A glutamine sits amid alanine, threonine and isoleucine side chains on a largely helical face of the target, a macrophage migration inhibitory factor homolog from Pentapetalae. The binder is a nanobody, numbered sequentially along its chain rather than by an antibody scheme. All structures and all verdicts on binding are computed, not measured.

Target: MPCLYISTNINLDGVNIDPIFSQATTAVSTIIGKPEKFVMVILKGSVPISFEGNKEPAAYAEIVSMGGINSEVKRKLINTLGTILQSNLSIPRTRFFLKVFDTTVFRTKSKM

Starting nanobody: QVQLQESGGGLVQPGGSLRLSCAASGDISNILSVGWYRQSPGKQRELVATILSSGNREHVYSVKGRFTISRENAKNAWYLQMNSLKPEDTGVYYCHAIFIGNGNSWGQGTQVTVSS

## Trial 1: Leu32Gln, Ser33Arg

In CDR1, Leu32 rests against target Thr26, Ala27 and Ile84, while Ser33 grazes target Gln23. Leu32Gln with Ser33Arg is predicted to be very unfavorable to binding. No reliable pose emerges, perhaps because a nonpolar contact turns polar or arginine crowds the interface.

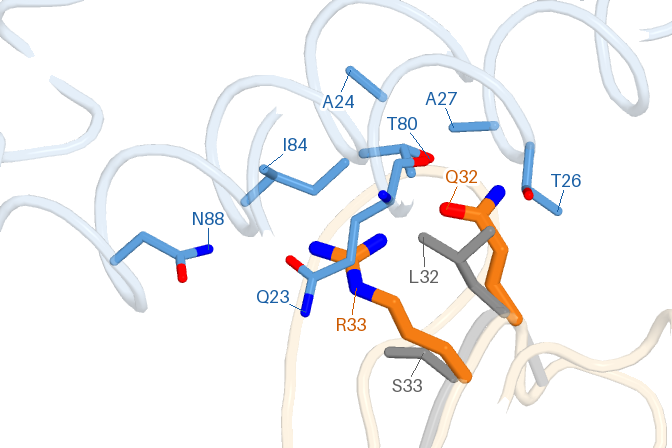
Leu32Gln and Ser33Arg overlaid on the earlier pose near target Gln23, Ala27 and Ile84, with old side chains gray, new ones orange and target residues blue. The close-ups each come from a single predicted structure, whose polar contacts are dashed; some don't hold up in repeat predictions, and the text doesn't count them.

## Trial 2: Ser33Leu, Ser54Gly

Ser33 skims target Gln23, and CDR2's Ser54 hydrogen-bonds to target Glu36. For this variant, predicted binding strength shrinks sharply. Leu33 packs against Gln23, but Gly54 has no steady partner and binder Leu32 leaves target Ile84. The larger residue may displace its neighbor, or glycine may loosen CDR2.

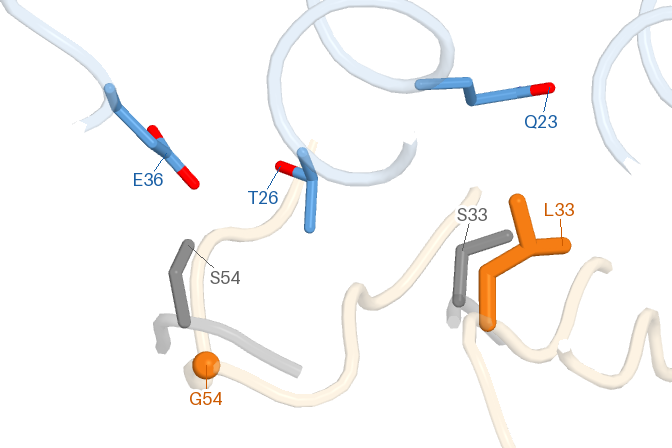
Ser33Leu and Ser54Gly with target Gln23, Thr26 and Glu36.

## Trial 3: Ile98Leu, Ile100Ser

In CDR3, Ile98 contacts target Thr83, and Ile100 meets target Ala27, Ile31 and Lys76. Under these substitutions, the interface is expected to become much weaker. The binder cannot be placed confidently; serine plausibly removes too much nonpolar surface, though leucine's different branching may contribute.

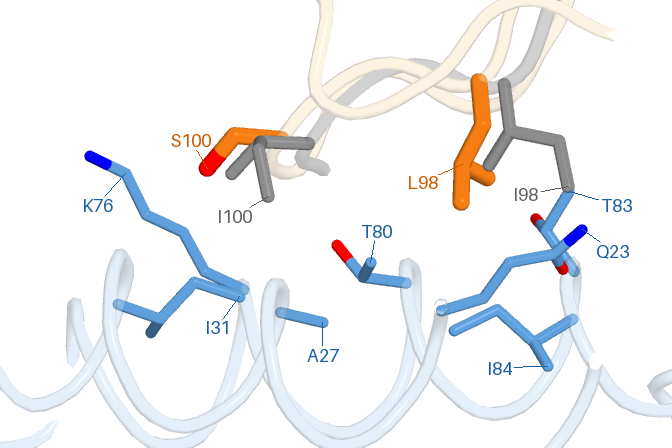
Ile98Leu and Ile100Ser with target Ala27, Ile31, Lys76 and Thr83.

## Trial 4: Ser33Leu, Ser54Asp

The serines beside target Gln23 and Glu36 now become leucine and aspartate. In the model, this seems strongly unfavorable to binding. The pose is uncertain, but Asp54 could repel Glu36, which serine hydrogen-bonds to.

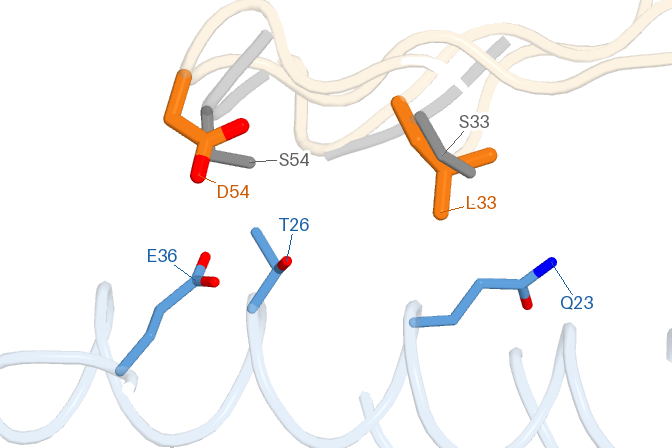
Ser33Leu and Ser54Asp with target Gln23, Thr26 and Glu36.

## Trial 5: Leu32Tyr, Leu52Gln

Leu32 spans target Thr26, Ala27 and Ile84, while CDR2's Leu52 lies along target Ser22, Gln23 and Thr26. With both replaced, computed binding strength falls steeply. The new residues keep those partners, Tyr32 adds target Gln23 and Thr80, and binder Thr50 and Glu58 gain contacts. This does not explain the loss, though burying polar groups may be costly.

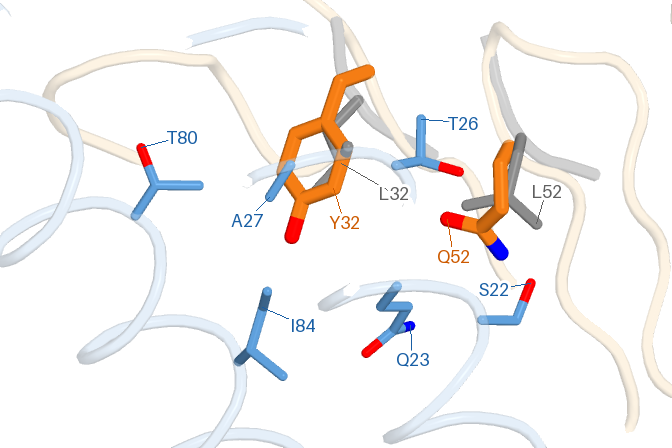
Leu32Tyr and Leu52Gln with target Ser22, Gln23, Thr26 and Ile84.

## Trial 6: Ser33Thr, Ile100Thr

Threonine replaces both Ser33, near target Gln23, and Ile100, against target Ala27, Ile31 and Lys76. The modelled interface becomes far weaker. Thr33 packs against Gln23, but Thr100 retains only Ile31. Despite new hydrogen bonds elsewhere, binder Leu32 and Ser54 lose target Ile84 and Glu36, respectively. Reduced nonpolar packing is a likely cause.

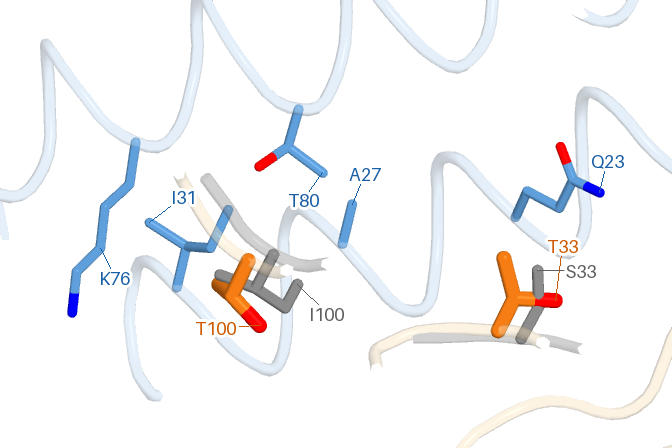
Ser33Thr and Ile100Thr with target Gln23, Ala27, Ile31 and Lys76.

## Trial 7: Leu32Phe, Gly101Glu

Leu32 touches target Thr26, Ala27 and Ile84, and Gly101's backbone hydrogen-bonds to target Thr80. The pair is predicted to be unfavorable to binding. Glu101 keeps that bond and reaches target Lys76. Phe32 trades Thr26 for target Gln23 and Thr80, while binder Ser54 loses target Glu36, suggesting that the ring shifts the fit.

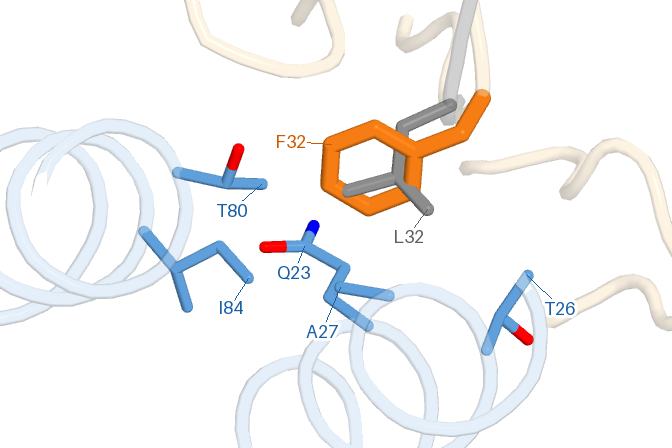
Leu32Phe with target Gln23, Thr26, Ala27, Thr80 and Ile84.

## Trial 8: Asn30Asp, Asn56Lys

CDR1's Asn30 has no steady target contact, whereas CDR2's Asn56 hydrogen-bonds to target Glu36. For this variant, predicted binding strength grows, and it becomes the current lead. Neither new residue holds a steady contact, and binder Ser54 also loses Glu36, so contacts do not explain the gain. Longer-range attraction between Lys56 and Glu36 is possible, but neither substitution is tested alone.

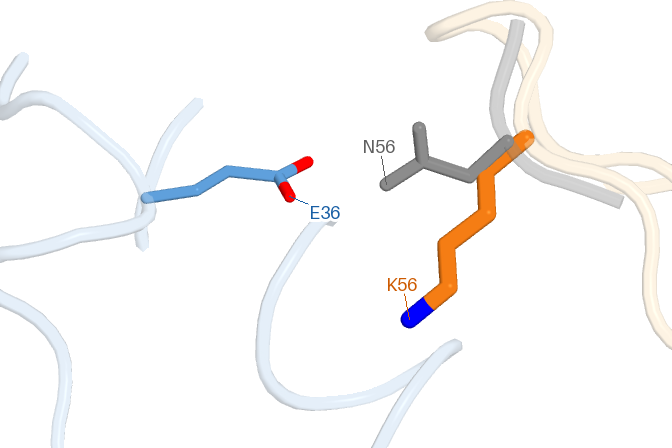
Asn56Lys with target Glu36.

## Trial 9: Leu32Ala, Leu52Trp

Both leucines touch target Thr26, with Leu32 also on Ala27 and Ile84, and Leu52 on Ser22 and Gln23. Under these substitutions, the interface is expected to weaken greatly. No dependable pose results; alanine may leave a gap, and tryptophan may not fit against the helix.

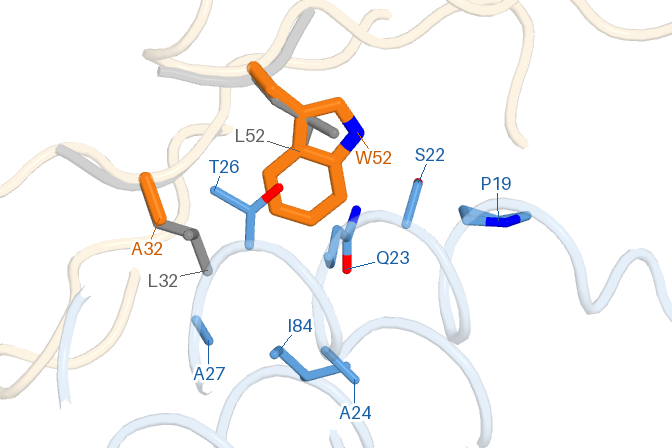
Leu32Ala and Leu52Trp overlaid on the earlier pose near target Ser22, Gln23, Thr26 and Ile84.

## Trial 10: Leu32Ser, Gly103Ser

Leu32 covers target Thr26, Ala27 and Ile84, while CDR3's Gly103 brushes target Thr83 and Arg93. Placed in the current lead, the two serines seem highly unfavorable to modelled binding. Ser32 only grazes Thr26 and Ala27, and Ser103 has no stable contact. New contacts from binder Tyr37 and Thr50 apparently cannot replace the lost packing.

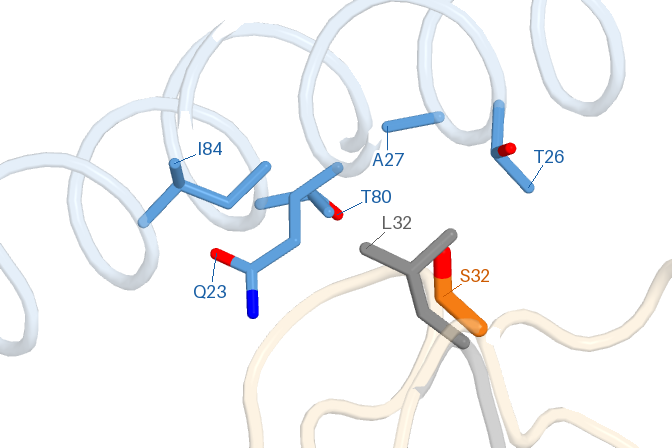
Leu32Ser with target Thr26, Ala27 and Ile84.

## Trial 11: His96Ser, Phe99Ser

In CDR3, His96 lightly touches target Ser87, as Phe99 does target Thr80. Predicted binding strength shrinks for this variant. Ser96 loses contact and Ser99 skims target Asn79 and Thr80, while binder Lys56 and Glu58 gain packing. The original rings may support the loop's shape.

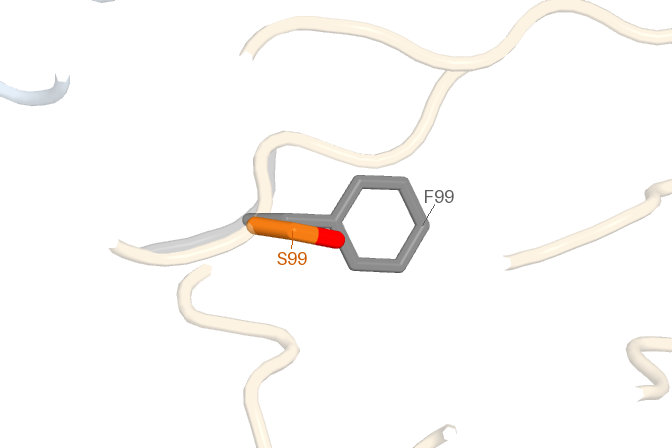
Phe99Ser, with no target residue close enough to be drawn.

## Trial 12: Ser33Thr, Gly103Thr

Ser33 grazes target Gln23, and Gly103 brushes target Thr83 and Arg93. With threonine at both, the computed interface becomes much weaker. Thr33 packs against Gln23 and binder Asn102 against target Asn79, while Thr103 has no steady partner. These contacts leave the loss unexplained; CDR3 may need glycine's backbone freedom.

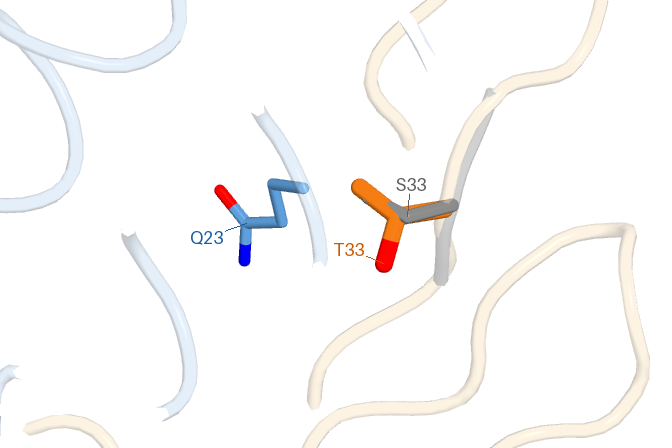
Ser33Thr with target Gln23.

## Trial 13: Leu52Glu, Ile100Tyr

Leu52 lies on target Ser22, Gln23 and Thr26, and in the current lead Ile100 meets target Thr30, Ile31 and Lys76. The substitutions are predicted to be very unfavorable to binding. No convincing pose is found, possibly because of a partly buried charge or an oversized ring.

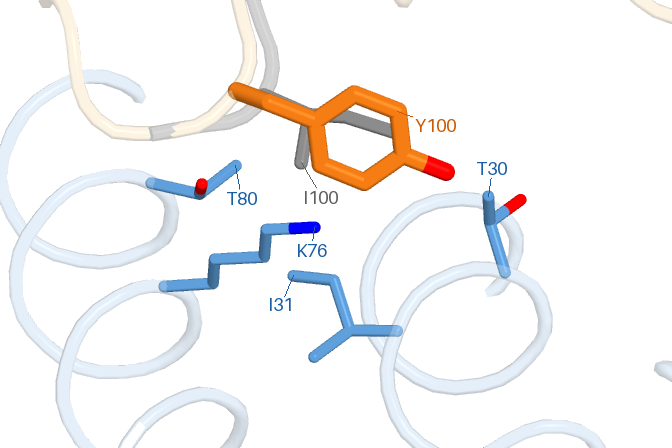
Ile100Tyr overlaid on the earlier pose near target Thr30, Ile31 and Lys76.

## Trial 14: Glu58Arg, Gly103Asn

CDR2's Glu58 hydrogen-bonds to target Ser22, and Gly103 skims target Thr83 and Arg93. For this variant, expected binding strength declines. Arg58 merely grazes Ser22, and Asn103 brushes Thr83. Binder Asn102 gains target Asn79, but Ile100 leaves target Thr30. The lost hydrogen bond or a shifted CDR3 could be responsible.

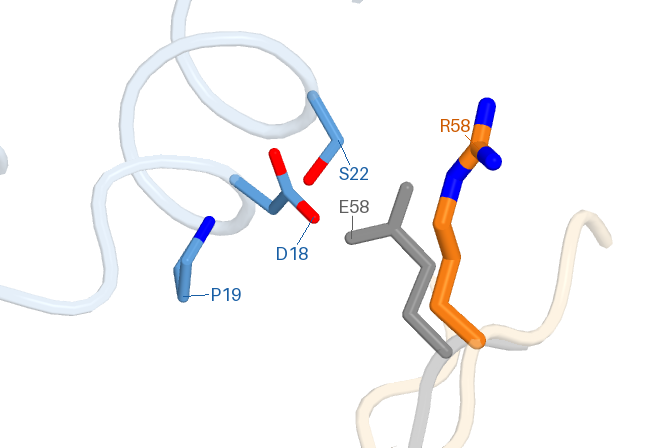
Glu58Arg with target Asp18, Pro19 and Ser22.

## Trial 15: Ile98Phe, Gly103Ser

Ile98 now rests on target Thr83 and Ile84, with Gly103 lightly touching target Thr83 and Arg93. Under this pair, the modelled interface becomes far weaker. Phe98 adds target Gln23 and Ser103 grazes Thr83, but binder Leu32 loses Ile84. The ring may crowd Leu32, though losing glycine could also matter.

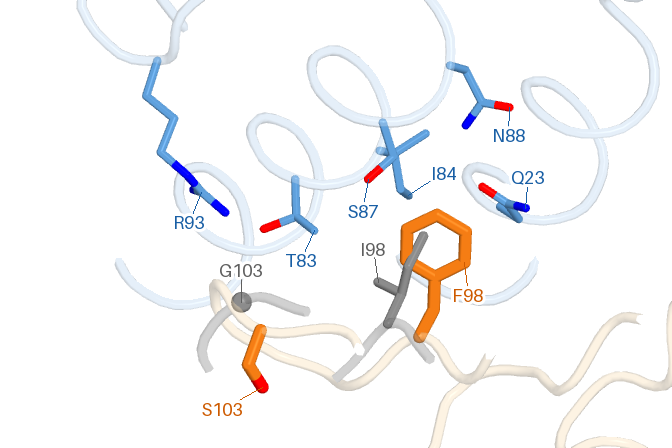
Ile98Phe and Gly103Ser with target Gln23, Thr83, Ile84 and Arg93.

## Trial 16: Leu32His, Phe99Asn

Leu32 contacts target Thr26, Ala27 and Ile84, and Phe99 skims target Thr80. These substitutions seem strongly unfavorable to predicted binding. Asn99 still grazes Thr80, while His32 hydrogen-bonds to the backbone of target Gln23 but loses Ile84. Binder Thr50 and Lys56 gain hydrogen bonds, and Ile100 leaves target Thr30. Polar gains appear not to repay lost packing.

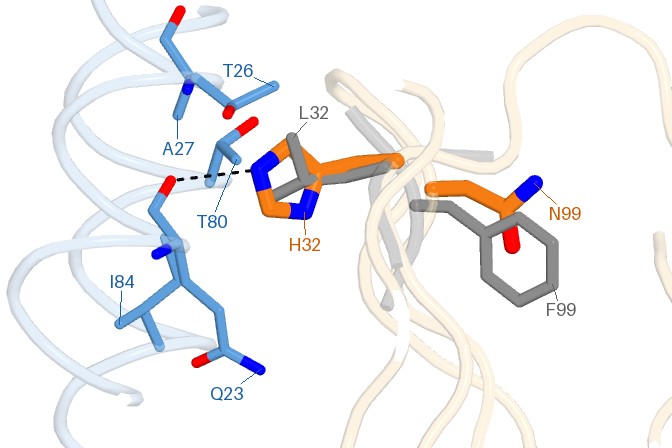
Leu32His and Phe99Asn with target Gln23, Thr26, Thr80 and Ile84.

## Trial 17: Leu52Thr, Glu58Asp

Leu52 lies along target Ser22, Gln23 and Thr26, and Glu58 hydrogen-bonds to Ser22. For this variant, computed binding strength grows, and both substitutions are kept. Thr52 retains leucine's partners. Asp58 keeps the bond and packs against target Asp18 and Pro19, despite Asp18's like charge. Binder Ser33 and Ser54 gain hydrogen bonds to Gln23 and Thr26, respectively. Together, the shorter side chains may let the loops settle closer.

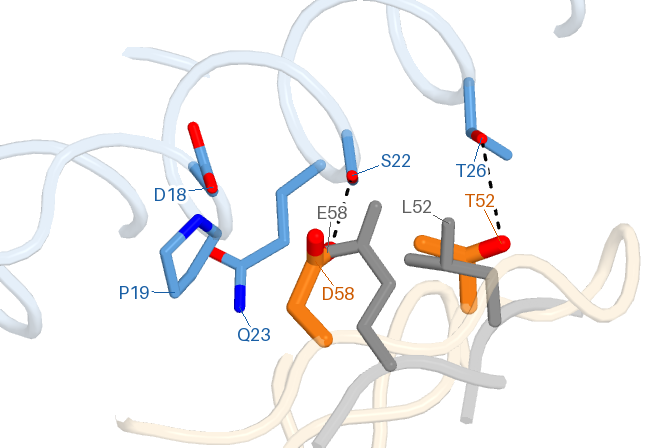
Leu52Thr and Glu58Asp with target Asp18, Pro19, Ser22, Gln23 and Thr26.

## What the target wants

The best design carries Asn30Asp, Leu52Thr, Asn56Lys and Glu58Asp. It is predicted to bind far better than the start, with a confidently modelled interface.

Final nanobody: QVQLQESGGGLVQPGGSLRLSCAASGDISDILSVGWYRQSPGKQRELVATITSSGKRDHVYSVKGRFTISRENAKNAWYLQMNSLKPEDTGVYYCHAIFIGNGNSWGQGTQVTVSS

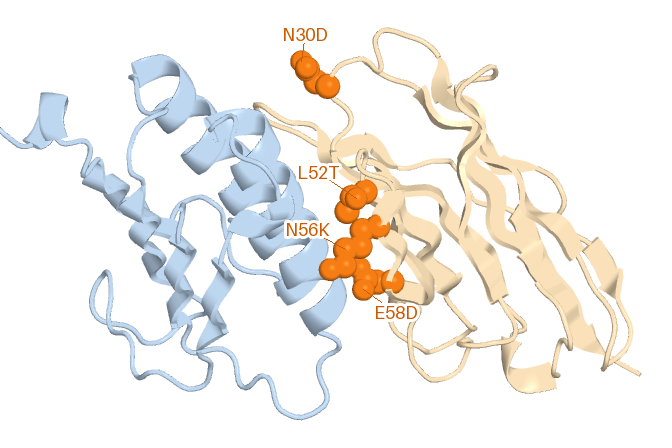
The final complex, with the target pale blue, the binder pale orange and side chains that differ from the start as orange spheres.

The predictions favor medium-sized aliphatic side chains at the core: binder Leu32 on target Thr26, Ala27 and Ile84, Ile98 on target Thr83 and Ile84, and Ile100 on target Thr30 and Ile31. Binder Leu47 and Asn104 add packing on target Pro19 and Thr83, respectively, while Gly101's backbone hydrogen-bonds to target Asn79 and Thr80.

Along target Ser22, Gln23 and Thr26, they favor compact polar binder residues (Ser33, Thr52, Ser54 and Asp58), accompanied by Lys56. They disfavor variants that put aromatic, polar or very small residues in the core, enlarge Ser33, replace Gly103, or place glutamine, glutamate or tryptophan at binder position 52. Because every trial pairs two substitutions, these single-position preferences remain inferences. Overall, the predictions favor refining the polar rim while preserving the aliphatic core.